# Fitting a nanobody to a Bacillales carbohydrate binding domain-containing protein

A phenylalanine set in a helix is the landmark of the site examined here, on a carbohydrate binding domain-containing protein from Bacillales. Every structure and binding outcome below is a computed prediction, with no measurement behind it.

Target: MIQNILTINEDFEDDTTAPWLSRNTRLITVQSNTGKKHIRFQAPVRGSETSYLAQRVTLVPNHAYKITFFAKSKSNTGKLRVSLVGSFDPGTLIPIKKIPSSYRRFTVIIPAFAIGEKTDFDLEFRIINSSTTSIILDLDTVSLTQL

Starting nanobody: QVQLQESGGGLVQAGGSLRLSCAASGNVSSIYVTGWYRQAPGKERELVASILKSGRTSYADSVKGRFTISRDNAKNTVYLQMNSLKPEDTAVYYCAAYVPNDDYDGGTYNPFNAYWGQGTQVTVSS

The two are predicted to dock like this:
Amino acid sequence: MIQNILTINEDFEDDTTAPWLSRNTRLITVQSNTGKKHIRFQAPVRGSETSYLAQRVTLVPNHAYKITFFAKSKSNTGKLRVSLVGSFDPGTLIPIKKIPSSYRRFTVIIPAFAIGEKTDFDLEFRIINSSTTSIILDLDTVSLTQL
Amino acid sequence: QVQLQESGGGLVQAGGSLRLSCAASGNVSSIYVTGWYRQAPGKERELVASILKSGRTSYADSVKGRFTISRDNAKNTVYLQMNSLKPEDTAVYYCAAYVPNDDYDGGTYNPFNAYWGQGTQVTVSS
């Protein structure tokens, strides 16, 4: 059975963002009867502080990985970068205009060469804002599984 | 599209050397990284060494100090110099090239298309 490597606060239901390192984000309750919580990125205009969420992960060398997450946004500029920082993966840039206003599942594949011989990386979500308007994007239910 | 052809495998005594070649043709300027993988009988395929377009290299711990990956841009060829070979290096060696993929299908993002050679056998006898 393939298991999610993220074992702590991957669905953001704890009352904090820990162990995620974050900047320009906050914990938001958006669900009606389930009490589900999520992370909202509030990325300032270009030339301001960045907006990101990251968690340290320990991975098996020379294996590919799958990242899944749910995201929504009413913003139509900027990009969401999904990456393993420290790897050879340059990151997947998802145009925010392609992220719908209701939650949709996204999948990003990290090939084995990007992992290589290392074990420790940061799983990072970052807003790239090159516009004159701020960006709001909601993120939930992050999974990282070995392929 | 990219085509890869490996060569240089063979039978060698422990302690010996071999140089593998991976000749690329087609849209070679699109290659972001070239890697050498190996697969021994009954084992999973493992990354042995890689070289990025920038020239940055990486090695598996098991081969570090013994293997060297390099690139000859004039010949569009990536080499794996294998020194101090051991019986546990016996495997089929595959070359792989990864090309950035700009196509989004709306749900799954595969950042690279992978192109593989057919493999070349390396056998290290004791």

Numbering runs sequentially along each chain and follows no antibody scheme. All replacements are in the binder, and each mutant is compared with the working design, the best one so far.

## 1. Tyr98Arg and Tyr109His

Both tyrosines lie in CDR3, the third binding loop. Their contacts are unknown because the starting nanobody cannot be placed reliably on the target. Do Tyr98Arg and Tyr109His push affinity up or down?

Prediction: Down. The mutant has no dependable placement either, so contacts cannot explain the loss. Both tyrosines stay.

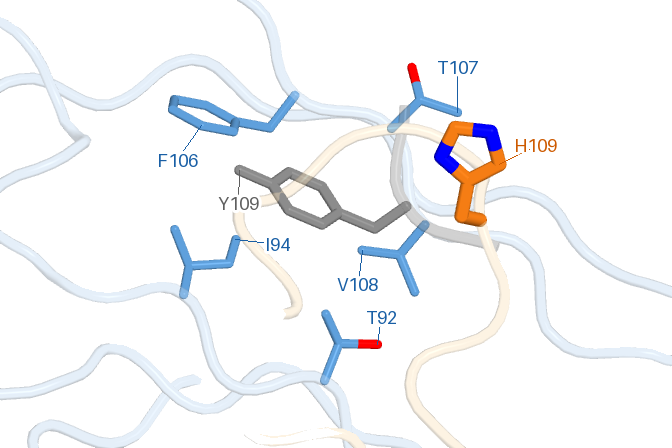
Tyr109His, with the old side chain gray, the new one orange, and target residues including Thr92, Ile94 and Phe106 blue. These views use one predicted model apiece and draw its polar contacts as dashes; some don't hold up in repeat predictions, and the text doesn't count them.

## 2. Leu52Val and Gly106Asp

Leu52Val shortens a CDR2 side chain, and Gly106Asp adds a charge to CDR3. Neither original residue has known partners. Is this mutant worse at binding than the working design?

Prediction: No, they are comparable. The binding mode remains unresolved, and neither replacement is kept.

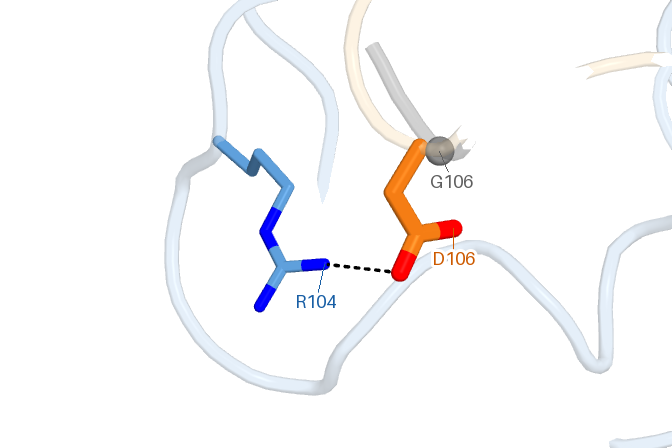
Gly106Asp with target Arg104.

## 3. Tyr104Phe and Gly107Tyr

In CDR3, still without assigned contacts, Tyr104Phe removes a hydroxyl and Gly107Tyr adds an aromatic ring. Does the pair damage binding?

Prediction: It doesn't; binding improves, and a credible pose appears. Binder Tyr107 rests against target Arg104 and Phe106, and its backbone hydrogen-bonds to that of target Thr107, as neighboring strands do in a sheet. Binder Phe104 only grazes target Leu93 and Lys98. The contacts suggest that the loop is now anchored along a target strand, though neither replacement is tested alone. Both are carried forward.

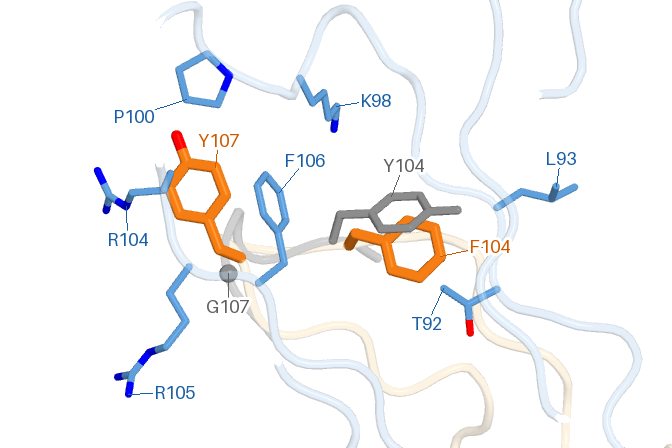
Gly107Tyr and Tyr104Phe with target Leu93, Lys98, Arg104 and Phe106.

## 4. Tyr59Lys, Tyr98Trp and Tyr109Trp

Binder Tyr59, in CDR2, makes a backbone hydrogen bond to target Glu117. Binder Tyr98 leans on target Phe113, the helical phenylalanine. Binder Tyr109 covers target Thr92, Ile94, Phe106 and Val108 while pairing its backbone with target Thr107 and Ile109. Which way do Tyr59Lys, Tyr98Trp and Tyr109Trp move affinity?

Prediction: Sharply down, and the pose becomes unreliable. Tryptophan may be too bulky where tyrosine fits, but the three effects cannot be separated. None is kept.

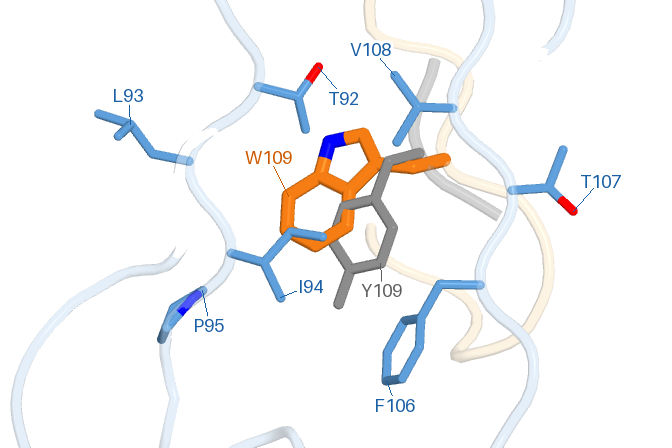
Tyr109Trp with target Thr92, Ile94, Phe106 and Val108.

## 5. Tyr109Asp

Tyr109Asp alone puts a short acidic side chain in place of the ring covering target Thr92, Ile94, Phe106 and Val108. Does this mutant bind worse than the working design?

Prediction: Yes, far worse, with no trustworthy placement. This largely nonpolar patch probably needs a well-fitted ring and offers little compensation for stripping water from a carboxylate. Tyr109 stays.

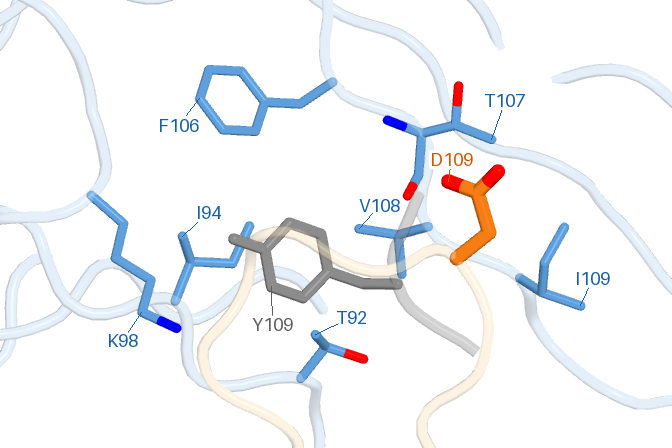
Tyr109Asp laid onto the earlier design's pose, with target Thr92, Ile94, Phe106 and Val108.

## 6. Pro111Leu and Phe112Trp

In CDR3, binder Pro111 touches target Ile109, and binder Phe112 nestles against target Pro90, Pro111 and Phe113. Do Pro111Leu and Phe112Trp harm binding?

Prediction: They do; binding suffers badly, and the complex is no longer well defined. The larger ring may crowd its neighbors, or losing proline may loosen the loop. Both replacements are dropped.

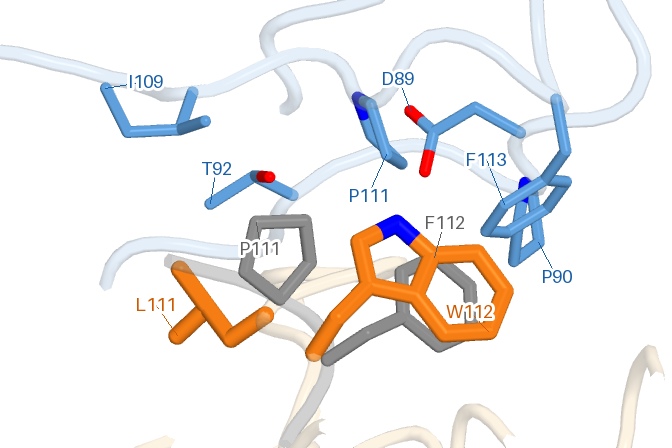
Phe112Trp and Pro111Leu laid onto the earlier design's pose, with target Pro90, Ile109, Pro111 and Phe113.

## 7. Tyr59Asn and Asn110Leu

Binder Tyr59 has its backbone hydrogen bond to target Glu117, while Asn110 in CDR3 lies against target Ile109. Would you expect Tyr59Asn and Asn110Leu to raise or lower affinity?

Prediction: They lower it greatly, leaving no convincing pose. Leucine would seem a reasonable partner for isoleucine, and a backbone bond needs no particular side chain, so the contacts do not explain this result. The working design stands.

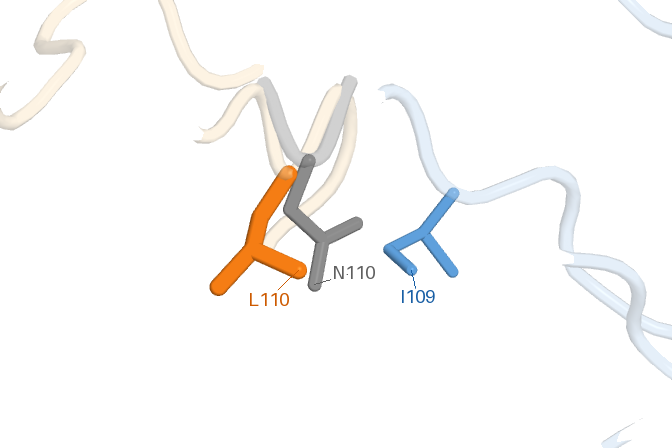
Asn110Leu with target Ile109.

## 8. Tyr107Phe

Tyr107Phe takes the hydroxyl off the binder ring that rests on target Arg104 and Phe106. Is this mutant a poorer binder than the working design?

Prediction: No, they are about equal. Phenylalanine contacts target Pro100 and Phe106 and preserves the backbone bond with target Thr107, so the hydroxyl appears dispensable. With no clear gain, tyrosine stays.

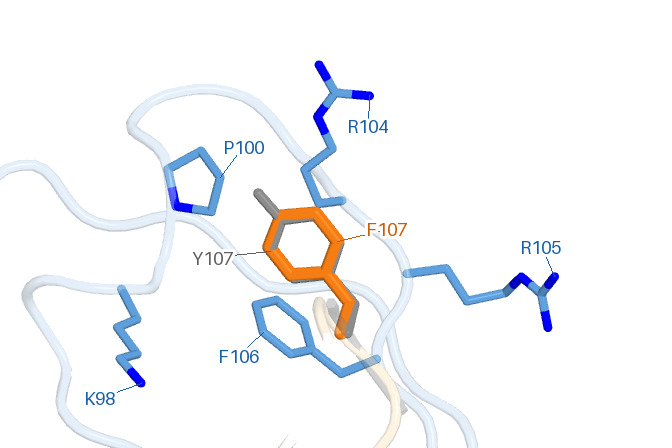
Tyr107Phe with target Pro100, Arg104 and Phe106.

## 9. Tyr107Val

Tyr107Val exchanges that same ring, beside target Arg104 and Phe106, for a small branched side chain. Does it damage binding?

Prediction: It does; binding weakens. Valine merely brushes target Arg104, Phe106 and Thr107, without the backbone bond. Binder Tyr109 also loses target Val108, and binder Pro111 loses target Ile109. Since phenylalanine serves and valine falls short, an aromatic ring likely helps seat this whole stretch of CDR3. Tyrosine is retained.

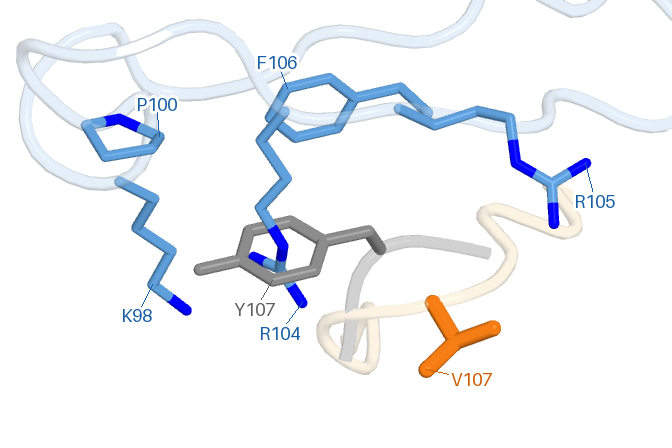
Tyr107Val with target Pro100, Arg104 and Phe106.

## 10. Ser50Glu

Binder Ser50, in CDR2, hardly reaches target Phe113. Does Ser50Glu send affinity up or down?

Prediction: Up. Glutamate lies against target Phe88 and Phe113, suggesting that its length matters more than its charge. Binder Ser58 gains contact with target Phe88, and binder Ala60 with target Glu117. In exchange, binder Leu47 leaves target Ala112, and Glu117 loses its hydrogen bond with binder Tyr59 and its salt bridge with binder Lys64. This mutant becomes the working design.

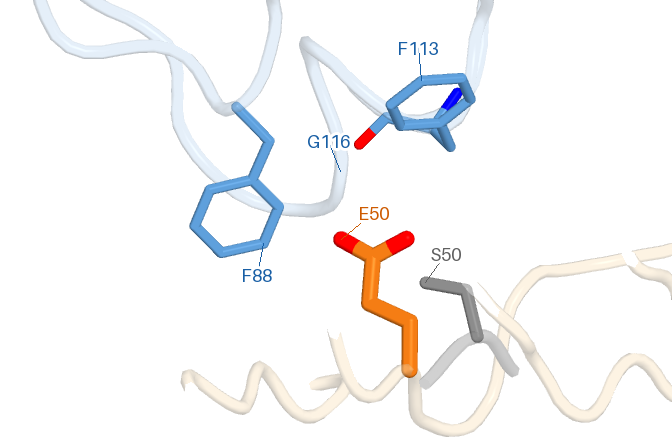
Ser50Glu with target Phe88, Phe113 and Gly116.

## 11. Glu50Ser, Arg56Ile and Pro111Arg

Binder Glu50 touches target Phe88 and Phe113, Arg56 in CDR2 also meets Phe88, and binder Pro111 rests on target Ile109. Is the mutant with Glu50Ser, Arg56Ile and Pro111Arg worse at binding?

Prediction: No, it is better. Ser50 again only skims Phe113, and Ile56 keeps the contact with Phe88. Arg111 lies against target Pro90 and hydrogen-bonds to the backbone of target Gly91.

Elsewhere, binder Leu47 regains target Ala112, binder Ser58 moves from target Phe88 to Glu117, and binder Tyr59 gains a backbone hydrogen bond to target Asn62. Binder Ala60 and Phe112 lose target Glu117 and Pro90, respectively. The arginine's bond and a nonpolar partner for Phe88 may both help, but neither is isolated. All three replacements are carried forward.

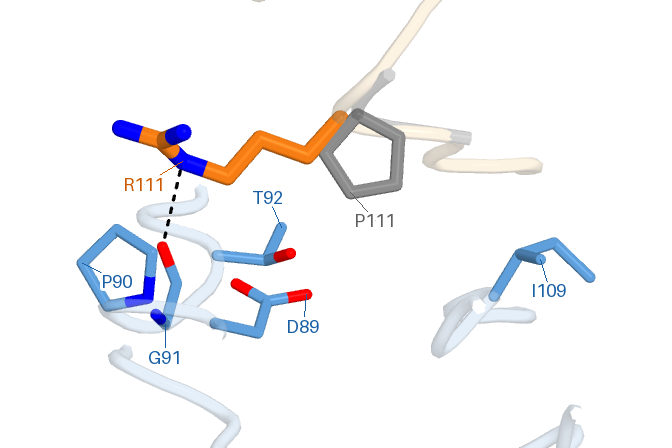
Pro111Arg with target Pro90, Gly91 and Ile109.

## 12. Val28Ile, Asn101Gly and Gly106Asp

Binder Val28 in CDR1, and Asn101 and Gly106 in CDR3, have no lasting contact with the target. Do Val28Ile, Asn101Gly and Gly106Asp impair binding?

Prediction: They do; binding suffers. The new residues find no steady partners either, yet binder Tyr109 loses target Val108. An indirect change in loop shape or flexibility is plausible. None is adopted.

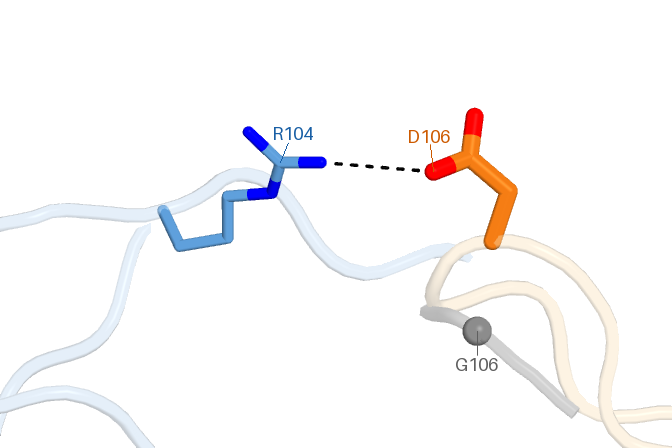
Gly106Asp shown alongside target Arg104.

## 13. Tyr59Phe, Tyr98Asn and Phe112Ile

Binder Tyr59 makes backbone hydrogen bonds to target Asn62 and Glu117. Binder Tyr98 and Phe112 both meet target Phe113, and Phe112 also touches target Pro111. Where do Tyr59Phe, Tyr98Asn and Phe112Ile take affinity?

Prediction: Far down, and the nanobody can no longer be placed with confidence. Removing aromatic rings from around Phe113 is a likely cause, although no single replacement can be blamed. The working design is unchanged.

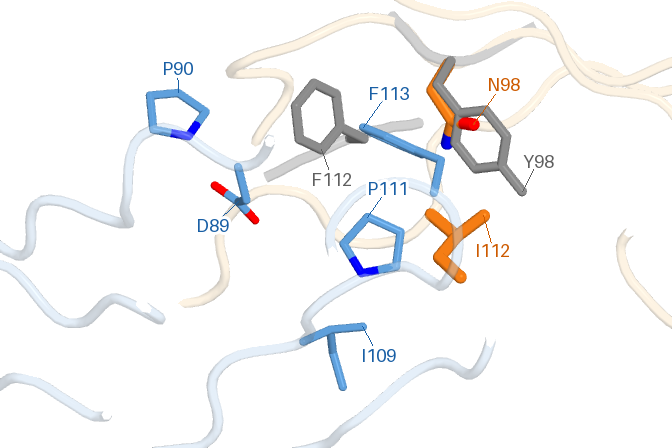
Phe112Ile and Tyr98Asn laid onto the earlier design's pose, with target Pro90, Pro111 and Phe113.

## 14. Tyr98Ala

Tyr98Ala trims a binder side chain that touches target Phe113 to a methyl group. Does this mutant bind less well than the working design?

Prediction: Yes, it is worse. Alanine still contacts Phe113, and binder Ser58 gains hydrogen bonds to target Asn62 and the backbone of target Glu117. These apparently cannot make up for the ring's broader surface. Tyr98 stays.

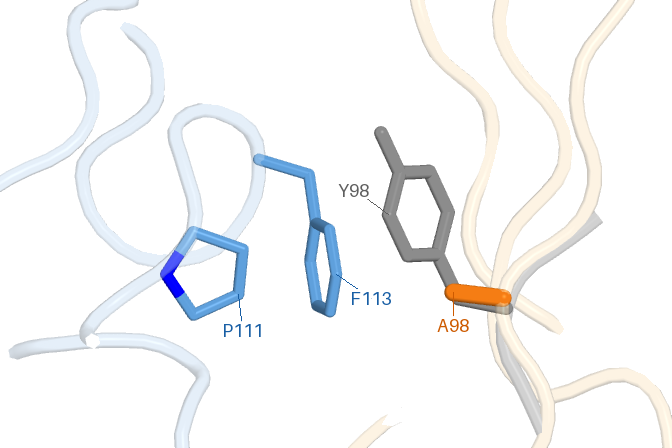
Tyr98Ala with target Pro111 and Phe113.

## 15. Val33Asn and Tyr109Ser

Binder Val33, in CDR1, touches target Phe113, while binder Tyr109 covers the patch around target Ile94 and Phe106. Do Val33Asn and Tyr109Ser damage binding?

Prediction: They do, severely. Asn33 still meets Phe113, but Ser109 only grazes target Ile109, without the backbone pairing. The pose shifts, separating binder Ser58 from target Glu117 and breaking binder Tyr59's bonds to target Asn62 and Glu117. Loss of the ring would fit the Tyr109Asp result, though Val33Asn may contribute. Neither is kept.

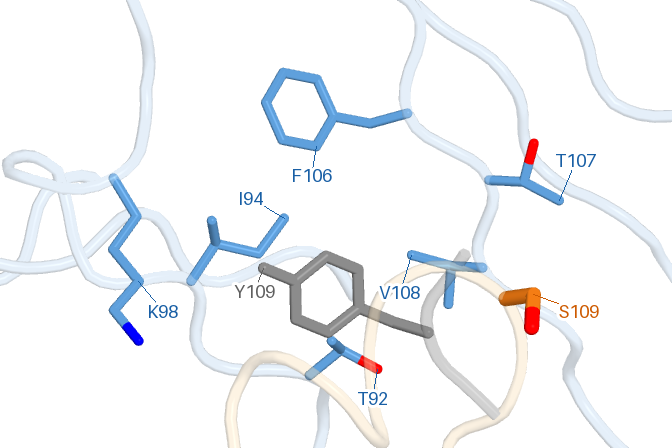
Tyr109Ser with target Thr92, Ile94, Phe106 and Val108.

## What this target wants

The best design is mutant 11, which differs from the start by Arg56Ile, Tyr104Phe, Gly107Tyr and Pro111Arg. It is predicted to bind far better than the starting nanobody, with moderate confidence in the modelled interface.

Final design: QVQLQESGGGLVQAGGSLRLSCAASGNVSSIYVTGWYRQAPGKERELVASILKSGITSYADSVKGRFTISRDNAKNTVYLQMNSLKPEDTAVYYCAAYVPNDDFDGYTYNRFNAYWGQGTQVTVSS

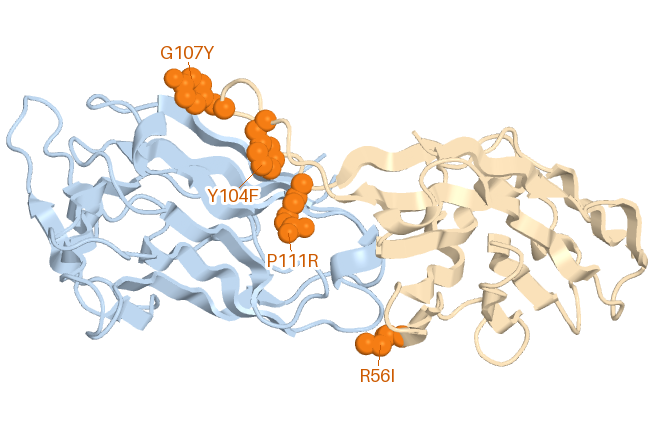
The whole final complex, with the target pale blue, the binder pale orange, and side chains that differ from the start as orange spheres.

The predictions favor a CDR3 that pairs its backbone with target Thr107 and Ile109 and lays aromatic rings alongside. Binder position 107 takes tyrosine or phenylalanine, while position 109 does best with tyrosine: every mutant replacing it fares worse, although only aspartate is tested alone.

They also favor surrounding target Phe113 with the binder's aromatic Tyr32, Tyr98 and Phe112 and aliphatic Val33 and Leu47, and meeting target Phe88 with nonpolar Leu52 and Ile56. Glutamate at binder position 50 helps on its own, but the best design does without it. Polar links complete the modelled interface, from binder Arg111 to target Gly91, from binder Tyr59 to target Asn62 and Glu117, and from framework Lys64 to target Glu117.

The predictions argue against small side chains at binder positions 98, 107 and 109, especially an acidic one at 109. Less directly, the combined mutants counsel against enlarging the interface rings to tryptophan, and against assuming that loop residues without target contacts are free to change.